Client: My target is a bacterial BFN domain-containing protein: MQVDSIRVHMPSGQHVVILKEKETDRYLPIWIGIYEANAIALKITGITPERPITHDLVANILQSAEMRLKKIQVTSLTNEVFFARLFLAVNGKEVEIDSRPSDAIALAVRMTCPILVSQDVLDKAGVFPEKEEEEDDKLSIFKELINSMDLPDLEGPPPEKS

My starting design is a 71-residue minibinder: SAFRRFLRELKRLFEEALRSPNPEDVFDELRRRFQRLLRKYEGDLSDEEIMIALELLIDFMKFLRRRFFRQ

Modelled complex:
């Protein structure tokens, strides 16, 4: 799986990381917090803040301690809560750490490790879009993107705390 | 508003990237200019507004990659 995009659900103000399966058109949407969404977005766009953010610091600590992040896995979905695990190599031993998927993904993109999802999670929450969007639709999507940038402050979130 | 001004500048930045003669350098230049633009508005944008800007950048970079790979 790889990070495809991040979306804001405007009515709720909640953020969704969208993972894509490499060999299929199956996607996995995962609800995440704004700060974890920011951490993922910064890394996948290649924007480097002047100061390390928390996930940069954690990655730096792991690297300085010679701990290698081998992979992360989204392991289960129970009662609408997604669970993940970090798989670390520490002194030749494997160590597993419980994690939110948001934090696990933010570290995986920083440390360049595989993002795995259990088949059970994909079966429960994986989605196939109805149709692929083609290249002609890309120009239309870009025009919509540019036009939306002209109307962003029409009674935006500031008066409604989401 | 500050966010509206920011988005106007971001729009110009995206439009300039589309006209870039150097597809090999366009992403690095886009990143540098976006980061400089964020710094210009430091303190004037909410965390949510910054996240919206990053979502727009993600989508624009996806579009831009598809455009160059089609050539």
């Amino acid at each position: 799986m790889q990070v495809d995009s991040i979306r804001v659900h405007m009515p709720s103000g909640q953020h969704v990381v969208i993972l894509k399966e490499k060999e299929t058109d199956r996607y996995l949407p995962i609800w995440i917090g704004i700060y974890e969404a920011n951490a993922i977005a910064l890394k996948i766009t290649g924007i480097t803040p002047e100061r390390p953010i928390t996930h940069d610091l954690v990655a730096n600590i792991l690297q300085s301690a010679e701990m290698r992040l081998k992979k992360i896995q989204v392991t289960s979905l129970t009662n609408e809560v997604f669970f993940a695990r970090l798989f670390l190599a520490v002194n030749g031993k494997e160590v597993e750490i419980d994690s939110r998927p948001s934090d696990a993904i933010a570290l995986a993109v920083r440390m360049t490790c595989p993002i795995l999802v259990s088949q059970d999670v994909l079966d429960k929450a994986g989605v196939f879009p109805e149709k692929e969007e083609e290249e002609d639709d890309k120009l239309s999507i870009f025009k919509e993107l540019i036009n939306s940038m002209d109307l962003p402050d029409l009674e935006g979130p500031p008066p409604e705390k989401s | 508003s500050a966010f509206r001004r920011f988005l106007r500048e971001l729009k110009r930045l995206f439009e300039e990237a589309l006209r870039s003669p150097n597809p090999e350098d366009v992403f690095d230049e886009l990143r540098r200019r976006f980061q400089r633009l964020l710094r210009k508005y430091e303190g004037d944008l909410s965390d949510e507004e910054i996240m919206i800007a990053l979502e727009l950048l993600i989508d624009f970079m996806k579009f831009l990659r598809r455009r160059f790979f089609r050539q």

Where does it sit?

Consultant: Binder helix 3 supplies most of the interface. Its M51, L54 and I58 cover a largely hydrophobic patch around target I6, A37, A41, L42 and T45, while its D59 and K62 form salt bridges with target R7 and D4. Binder helix 2 meets the target loop around I47, and helices 1 and 3 hold the target helix carrying F142, I146 and M149. All structures and binding outcomes here are computed, with none tested experimentally. Each step is compared with the parent, meaning the best design so far.

Client: I'm deciding whether to order F63Y. Does it bind better or worse than the parent?

Consultant: Neither; it's predicted to be about the same. In helix 3, tyrosine keeps the contact with target L139 but leaves F142. The pose shifts and binder F14 picks up that target ring, which may compensate. The parent stays.

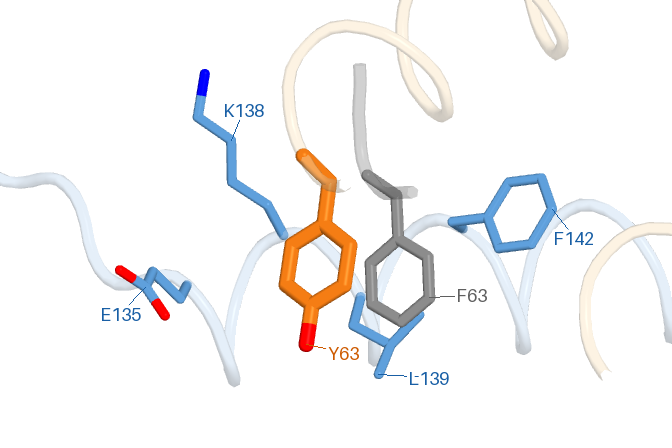
F63Y near target L139 and F142, with the old side chain gray, the new one orange and target residues blue. Each close-up shows one of several predicted models, with close polar atoms joined by dashes; only those that persist from model to model count as bonds in the text.

Client: Is K11M something I'd regret ordering?

Consultant: Not really; predicted binding is unchanged, so the parent stays. Despite a shifted pose, methionine in helix 1 rests against target I146 as lysine does, suggesting that this contact needs no charge.

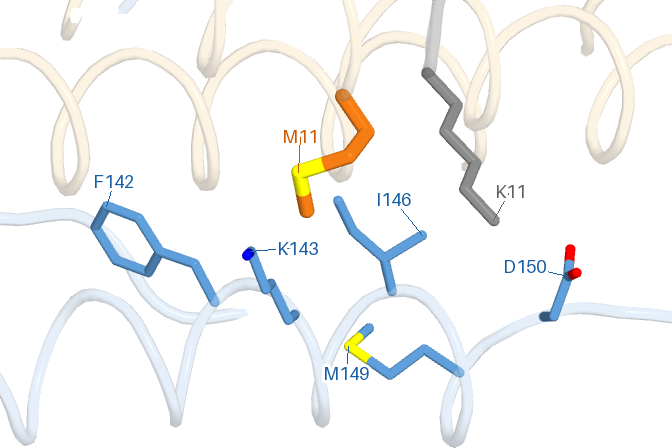
K11M beside target F142, I146 and M149.

Client: Which better describes K11R/L18I/Q35R/L54R, a stronger binder or a weaker one?

Consultant: A weaker one, by prediction. Binder R11 leaves target I146, and binder R35 only grazes the loop, losing the hydrogen bond to target T48. Binder R54 gains one to target N38, but puts a charge beside hydrophobic A41 and L42, a possible cost.

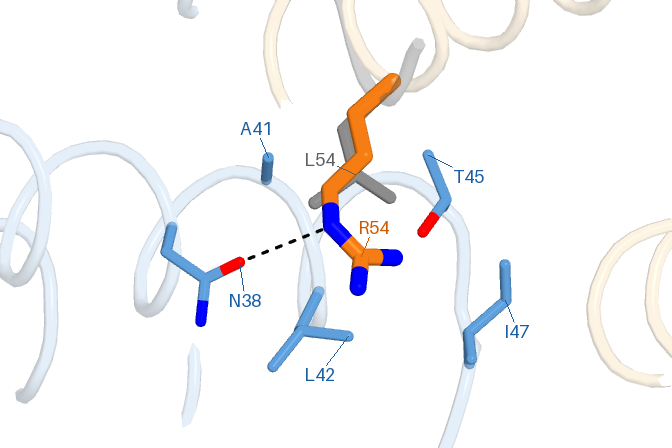
L54R among target N38, A41 and L42.

Client: Does R66K bind better or worse?

Consultant: About the same in the model. This helix 3 position trades a like-charge neighbor, target K138, for a salt bridge with target E135. Water may screen such pairs too well for that to matter. The change isn't kept.

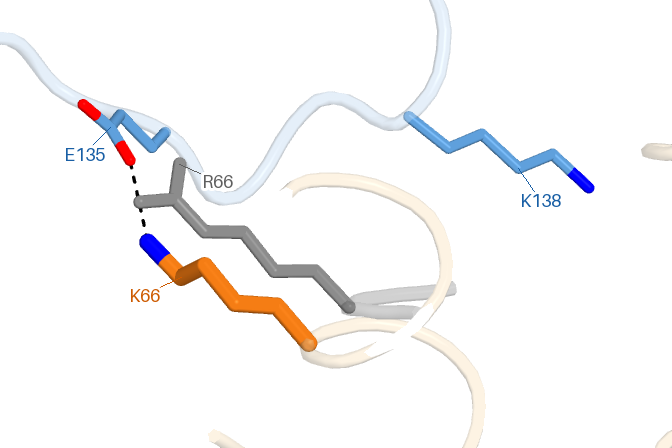
R66K with target E135 and K138.

Client: Would I regret K11Q/F14Q/F63L/R70D?

Consultant: Probably; predicted binding gets worse. Binder Q11 still touches target I146, but binder Q14 lets go of it, and binder L63 scarcely reaches target L139. Position 70 stays off the interface. Removing aromatic cover from the target helix is the likeliest cause.

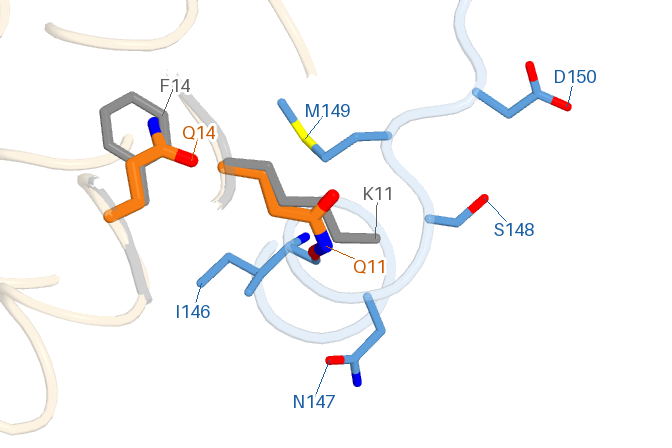
K11Q/F14Q near target I146 and M149.

Client: Is S1N/K11W/L18Q/M51Y stronger or weaker?

Consultant: Far weaker in the prediction, with no reliable binding pose. The parent's M51 nestles among target I6, H15, I34, A37 and N38, where a rigid tyrosine may not fit. The accompanying changes could also contribute.

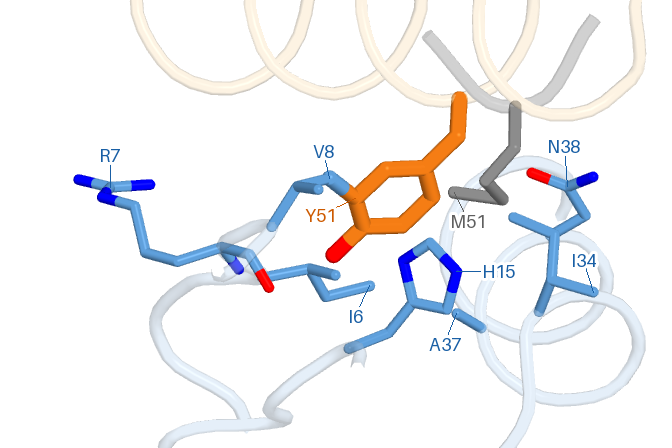
M51Y amid target I6, H15, I34, A37 and N38.

Client: If I order L7V, do I get better or worse binding?

Consultant: Neither; expect about the same. This helix 1 residue moves from target M149 to I141 as the pose shifts. Binder F60 and F63 lose target F142, perhaps offset by binder F14 reaching target L145. Leucine stays.

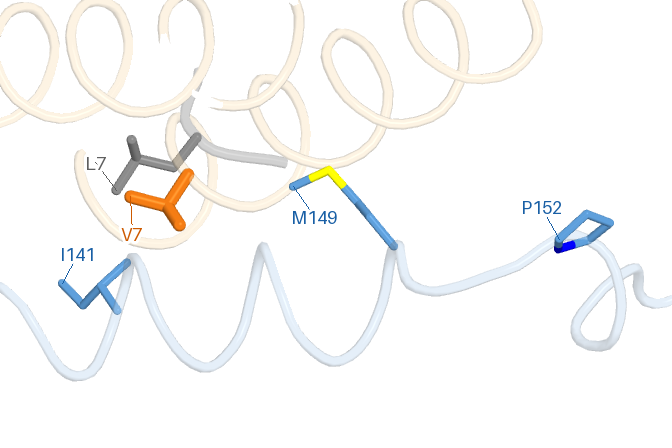
L7V with target I141 and M149.

Client: Is F34Y/L56A/F60Y/K62Y an order I'd regret?

Consultant: Probably; modeled binding gets far worse, and the binder can't be placed with confidence. L56A shortens a side chain lying against target L145 and M149, and K62Y removes the charge paired with target D4. The hydroxyls added at binder 34 and 60 may also suit target I47 and F142 poorly.

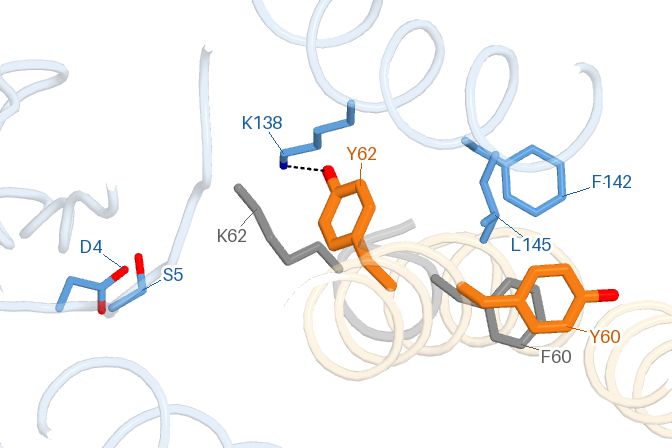
F60Y/K62Y near target D4, F142 and L145.

Client: Does L10S/L54V/E55D/R70M make a stronger binder or a weaker one?

Consultant: A much weaker one, as predicted, with no trustworthy pose. In the parent, L10 reaches target M149, L54 reaches target A41 and L42, and E55 hydrogen-bonds to target V8's backbone. Shorter side chains plausibly leave gaps there.

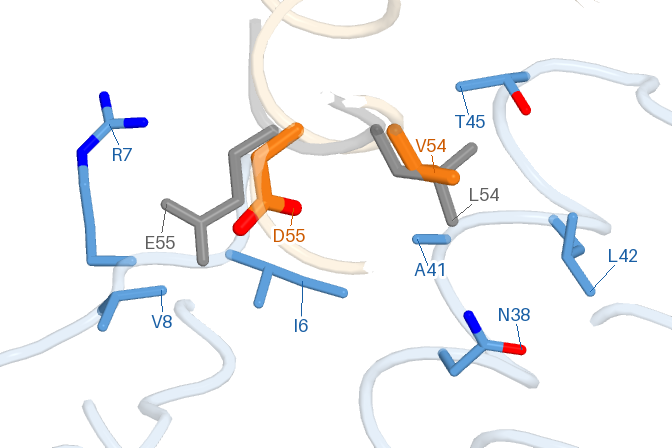
L54V/E55D laid onto the parent's pose, near target V8, A41 and L42.

Client: Is L7H better or worse?

Consultant: Neither; it's computed to be about level. Histidine hydrogen-bonds to the backbone of target M149 and D150, while binder L56 loses target L145. The new bonds may only repay the cost of taking polar groups out of water. The parent stays.

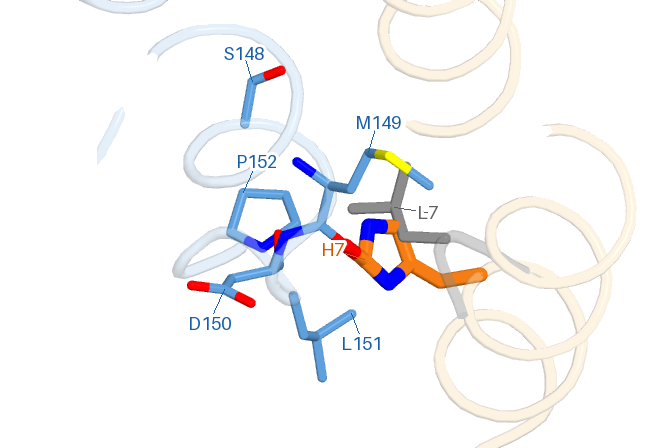
L7H beside target M149 and D150.

Client: Would I regret ordering E55I?

Consultant: No, it improves predicted binding and becomes the parent. Glutamate in helix 3 lies across target I6, R7 and V8, hydrogen-bonding to the V8 backbone. Isoleucine keeps the I6 and V8 packing without that bond. The pose shifts, separating binder Q35 from target I47 and breaking binder R39's salt bridge with target E50. Presumably, sparing a charge from burial against hydrophobic strand residues outweighs those losses.

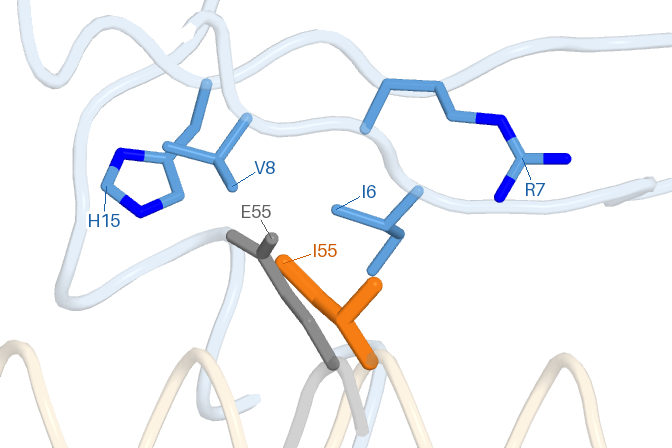
E55I with target I6, R7, V8 and H15.

Client: On that parent, does D47Q bind better or worse?

Consultant: Worse; predicted binding drops. Aspartate in binder helix 3 hydrogen-bonds to target Y35, whereas glutamine touches target I34 and bonds to N38. Binder Q35 and R39 also recover their lost contacts, so the contacts don't readily explain the drop. The aspartate's bond may be particularly valuable.

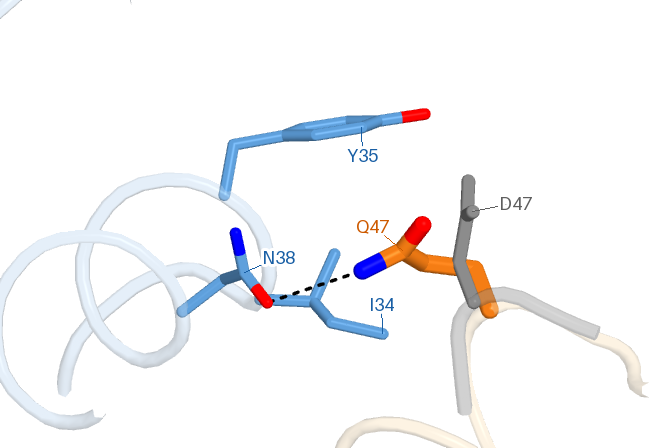
D47Q near target I34, Y35 and N38.

Client: Any regrets in store with F14L/E15K/I58K/K62R?

Consultant: Probably; computed binding falls sharply, and no dependable pose emerges. I suspect I58K, which puts a charge among target I6, A41, I44 and T45. But F14L also removes a ring from target F142, and K62R alters target D4's partner.

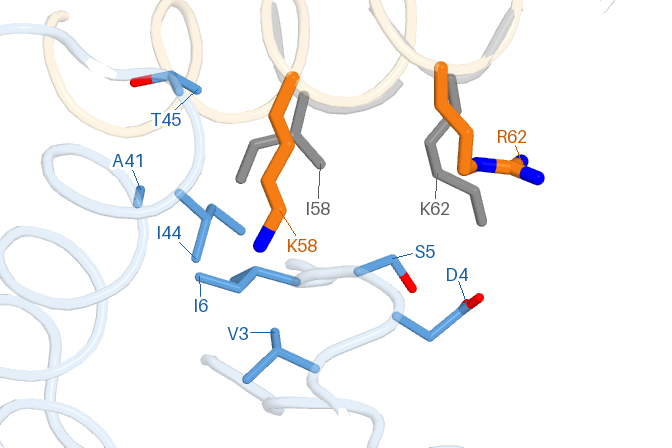
I58K/K62R laid onto the parent's pose, near target D4, I6, A41 and I44.

Client: Which describes E42Q/M51L/M61Q/F63Y, stronger or weaker?

Consultant: Stronger, by prediction, and the whole set enters the parent. Binder Q61 keeps methionine's packing against target T45 and adds a hydrogen bond to its backbone. Binder L51 has a narrower footprint, on target H15 and A37. Binder Y63 keeps target L139 but leaves K138, and binder Q42 makes no lasting contact. In the shifted pose, binder L54 reaches target I47 and binder K62 bonds to target D4's backbone. The backbone bonds may help, but no single change can take the credit.

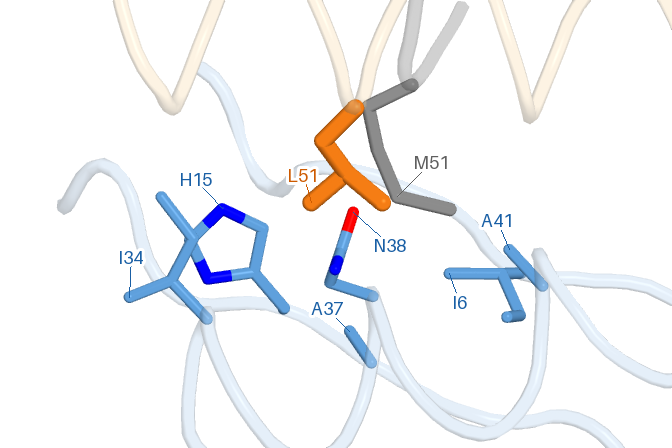
M51L among target I6, H15, I34 and A37.

Client: With this parent, is K11M better or worse?

Consultant: Neither; the prediction is again about the same, so lysine stays. Methionine spreads from target I146 onto L145 and M149 too, showing that broader contact needn't improve the outcome.

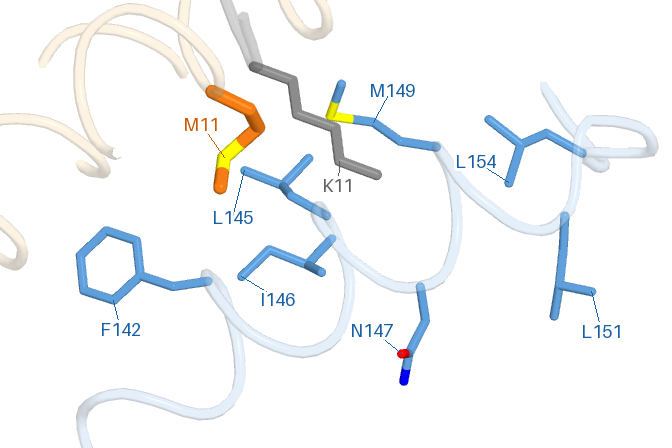
K11M near target L145, I146 and M149.

Client: Would K11F/E15F/Q35I/K62H be a regrettable order?

Consultant: Probably; expected binding is far worse. Binder F11 and F15 find target L145 and F142, and binder I35 takes target I47 as binder L54 loses it. However, the hydrogen bond to target T48 disappears, and binder H62 abandons target D4. Added hydrophobic contact apparently can't replace those polar anchors.

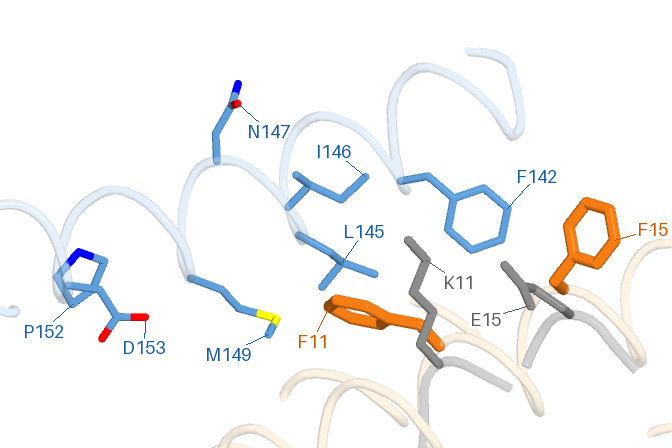
K11F/E15F beside target F142, L145 and I146.

Client: Is D47V/I50L/L54V/F60W a stronger or weaker binder?

Consultant: Far weaker as modeled, without a credible pose. D47V removes the group that bonds to target Y35, L54V offers less to target A41, L42 and I47, and F60W may crowd target F142. The parent's I50 only brushes target N38, so its role is unclear.

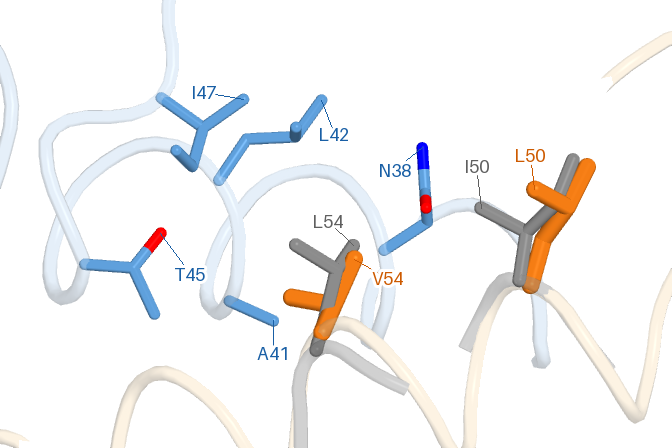
I50L/L54V laid onto the parent's pose, near target N38, A41, L42 and I47.

Client: Does L54Y/I55V/Q61H/Y63L bind better or worse?

Consultant: Much worse; predicted binding drops steeply. Binder H61 loses the hydrogen bond to target T45, binder L63 slides from target L139 to E135, K138 and I141, and binder V55 keeps target I6. Binder Y54 extends to target N38, and its bulk may drive the shift that pulls binder L57 off target I47.

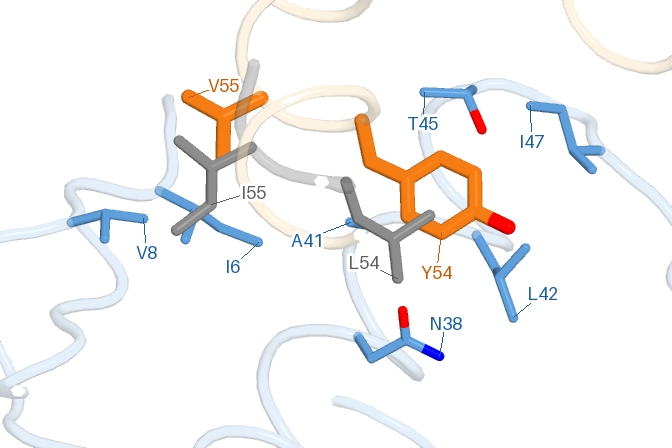
L54Y/I55V with target I6, N38, A41, L42 and I47.

Client: Is L7Q/Q35M/L51V/R67Q one I'd regret?

Consultant: Probably; modeled binding gets worse. Binder Q7 leaves target M149, and binder M35 trades the bond to target T48 for packing against I47. Binder V51 moves from target H15 and A37 to I34 and N38, while binder Q67 just skims target P157. Any of the lost contacts could be responsible.

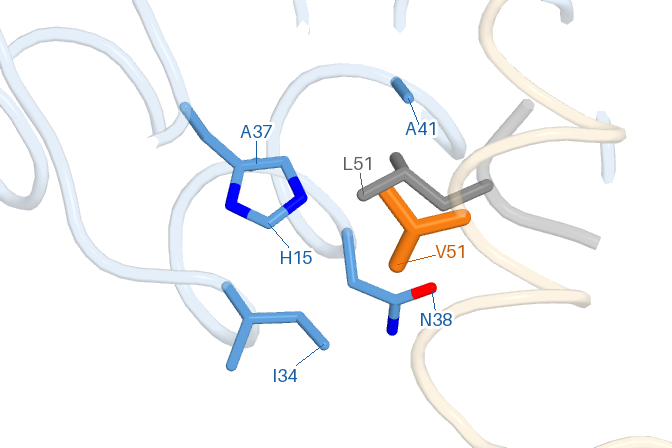
L51V among target H15, I34, A37 and N38.

Client: Which design is best overall?

Consultant: The one carrying E42Q/M51L/E55I/M61Q/F63Y, predicted to bind far better than the start, with a confidently modeled interface: SAFRRFLRELKRLFEEALRSPNPEDVFDELRRRFQRLLRKYQGDLSDEEILIALILLIDFQKYLRRRFFRQ

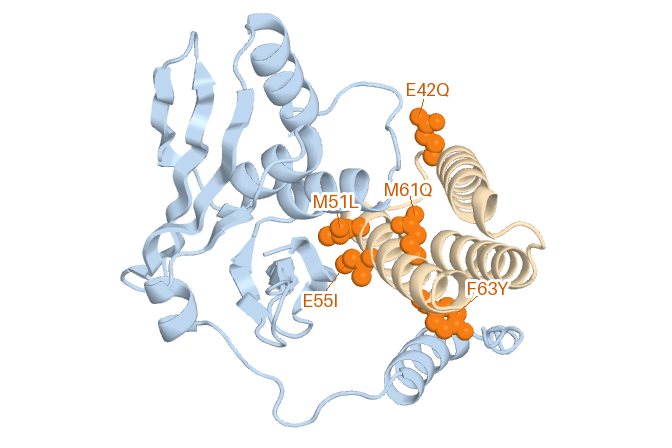
The whole final complex, with the target pale blue, the binder pale orange and side chains that differ from the start as orange spheres.

Client: What does this target want from a binder?

Consultant: The predictions favor an aliphatic face on binder helix 3: L51 against target H15 and A37, L54 against target A41, L42 and I47, I55 against target I6, and I58 among target I6, A41, I44 and T45. Isoleucine at 55 has the clearest support, since that change helps on its own.

Around that face, they favor well-placed polar partners: binder D47 for target Y35, binder K62 for target D4, and binder Q35 and Q61 for the backbone of target T48 and T45. Binder D59 pairs with target R7, though no step tests it. The target helix from L139 to M149 takes hydrophobic cover from binder F14, L56, F60 and Y63, while the single changes at binder 7, 11 and 66 bring no predicted gain.

They disfavor glutamine at binder 47, and variants that put charge at 54 or 58, place valine or tyrosine at 51 or 54, remove the ring at 14, enlarge the ring at 60 or replace K62. Apart from D47Q, those warnings come from combined changes, so each one is an inference.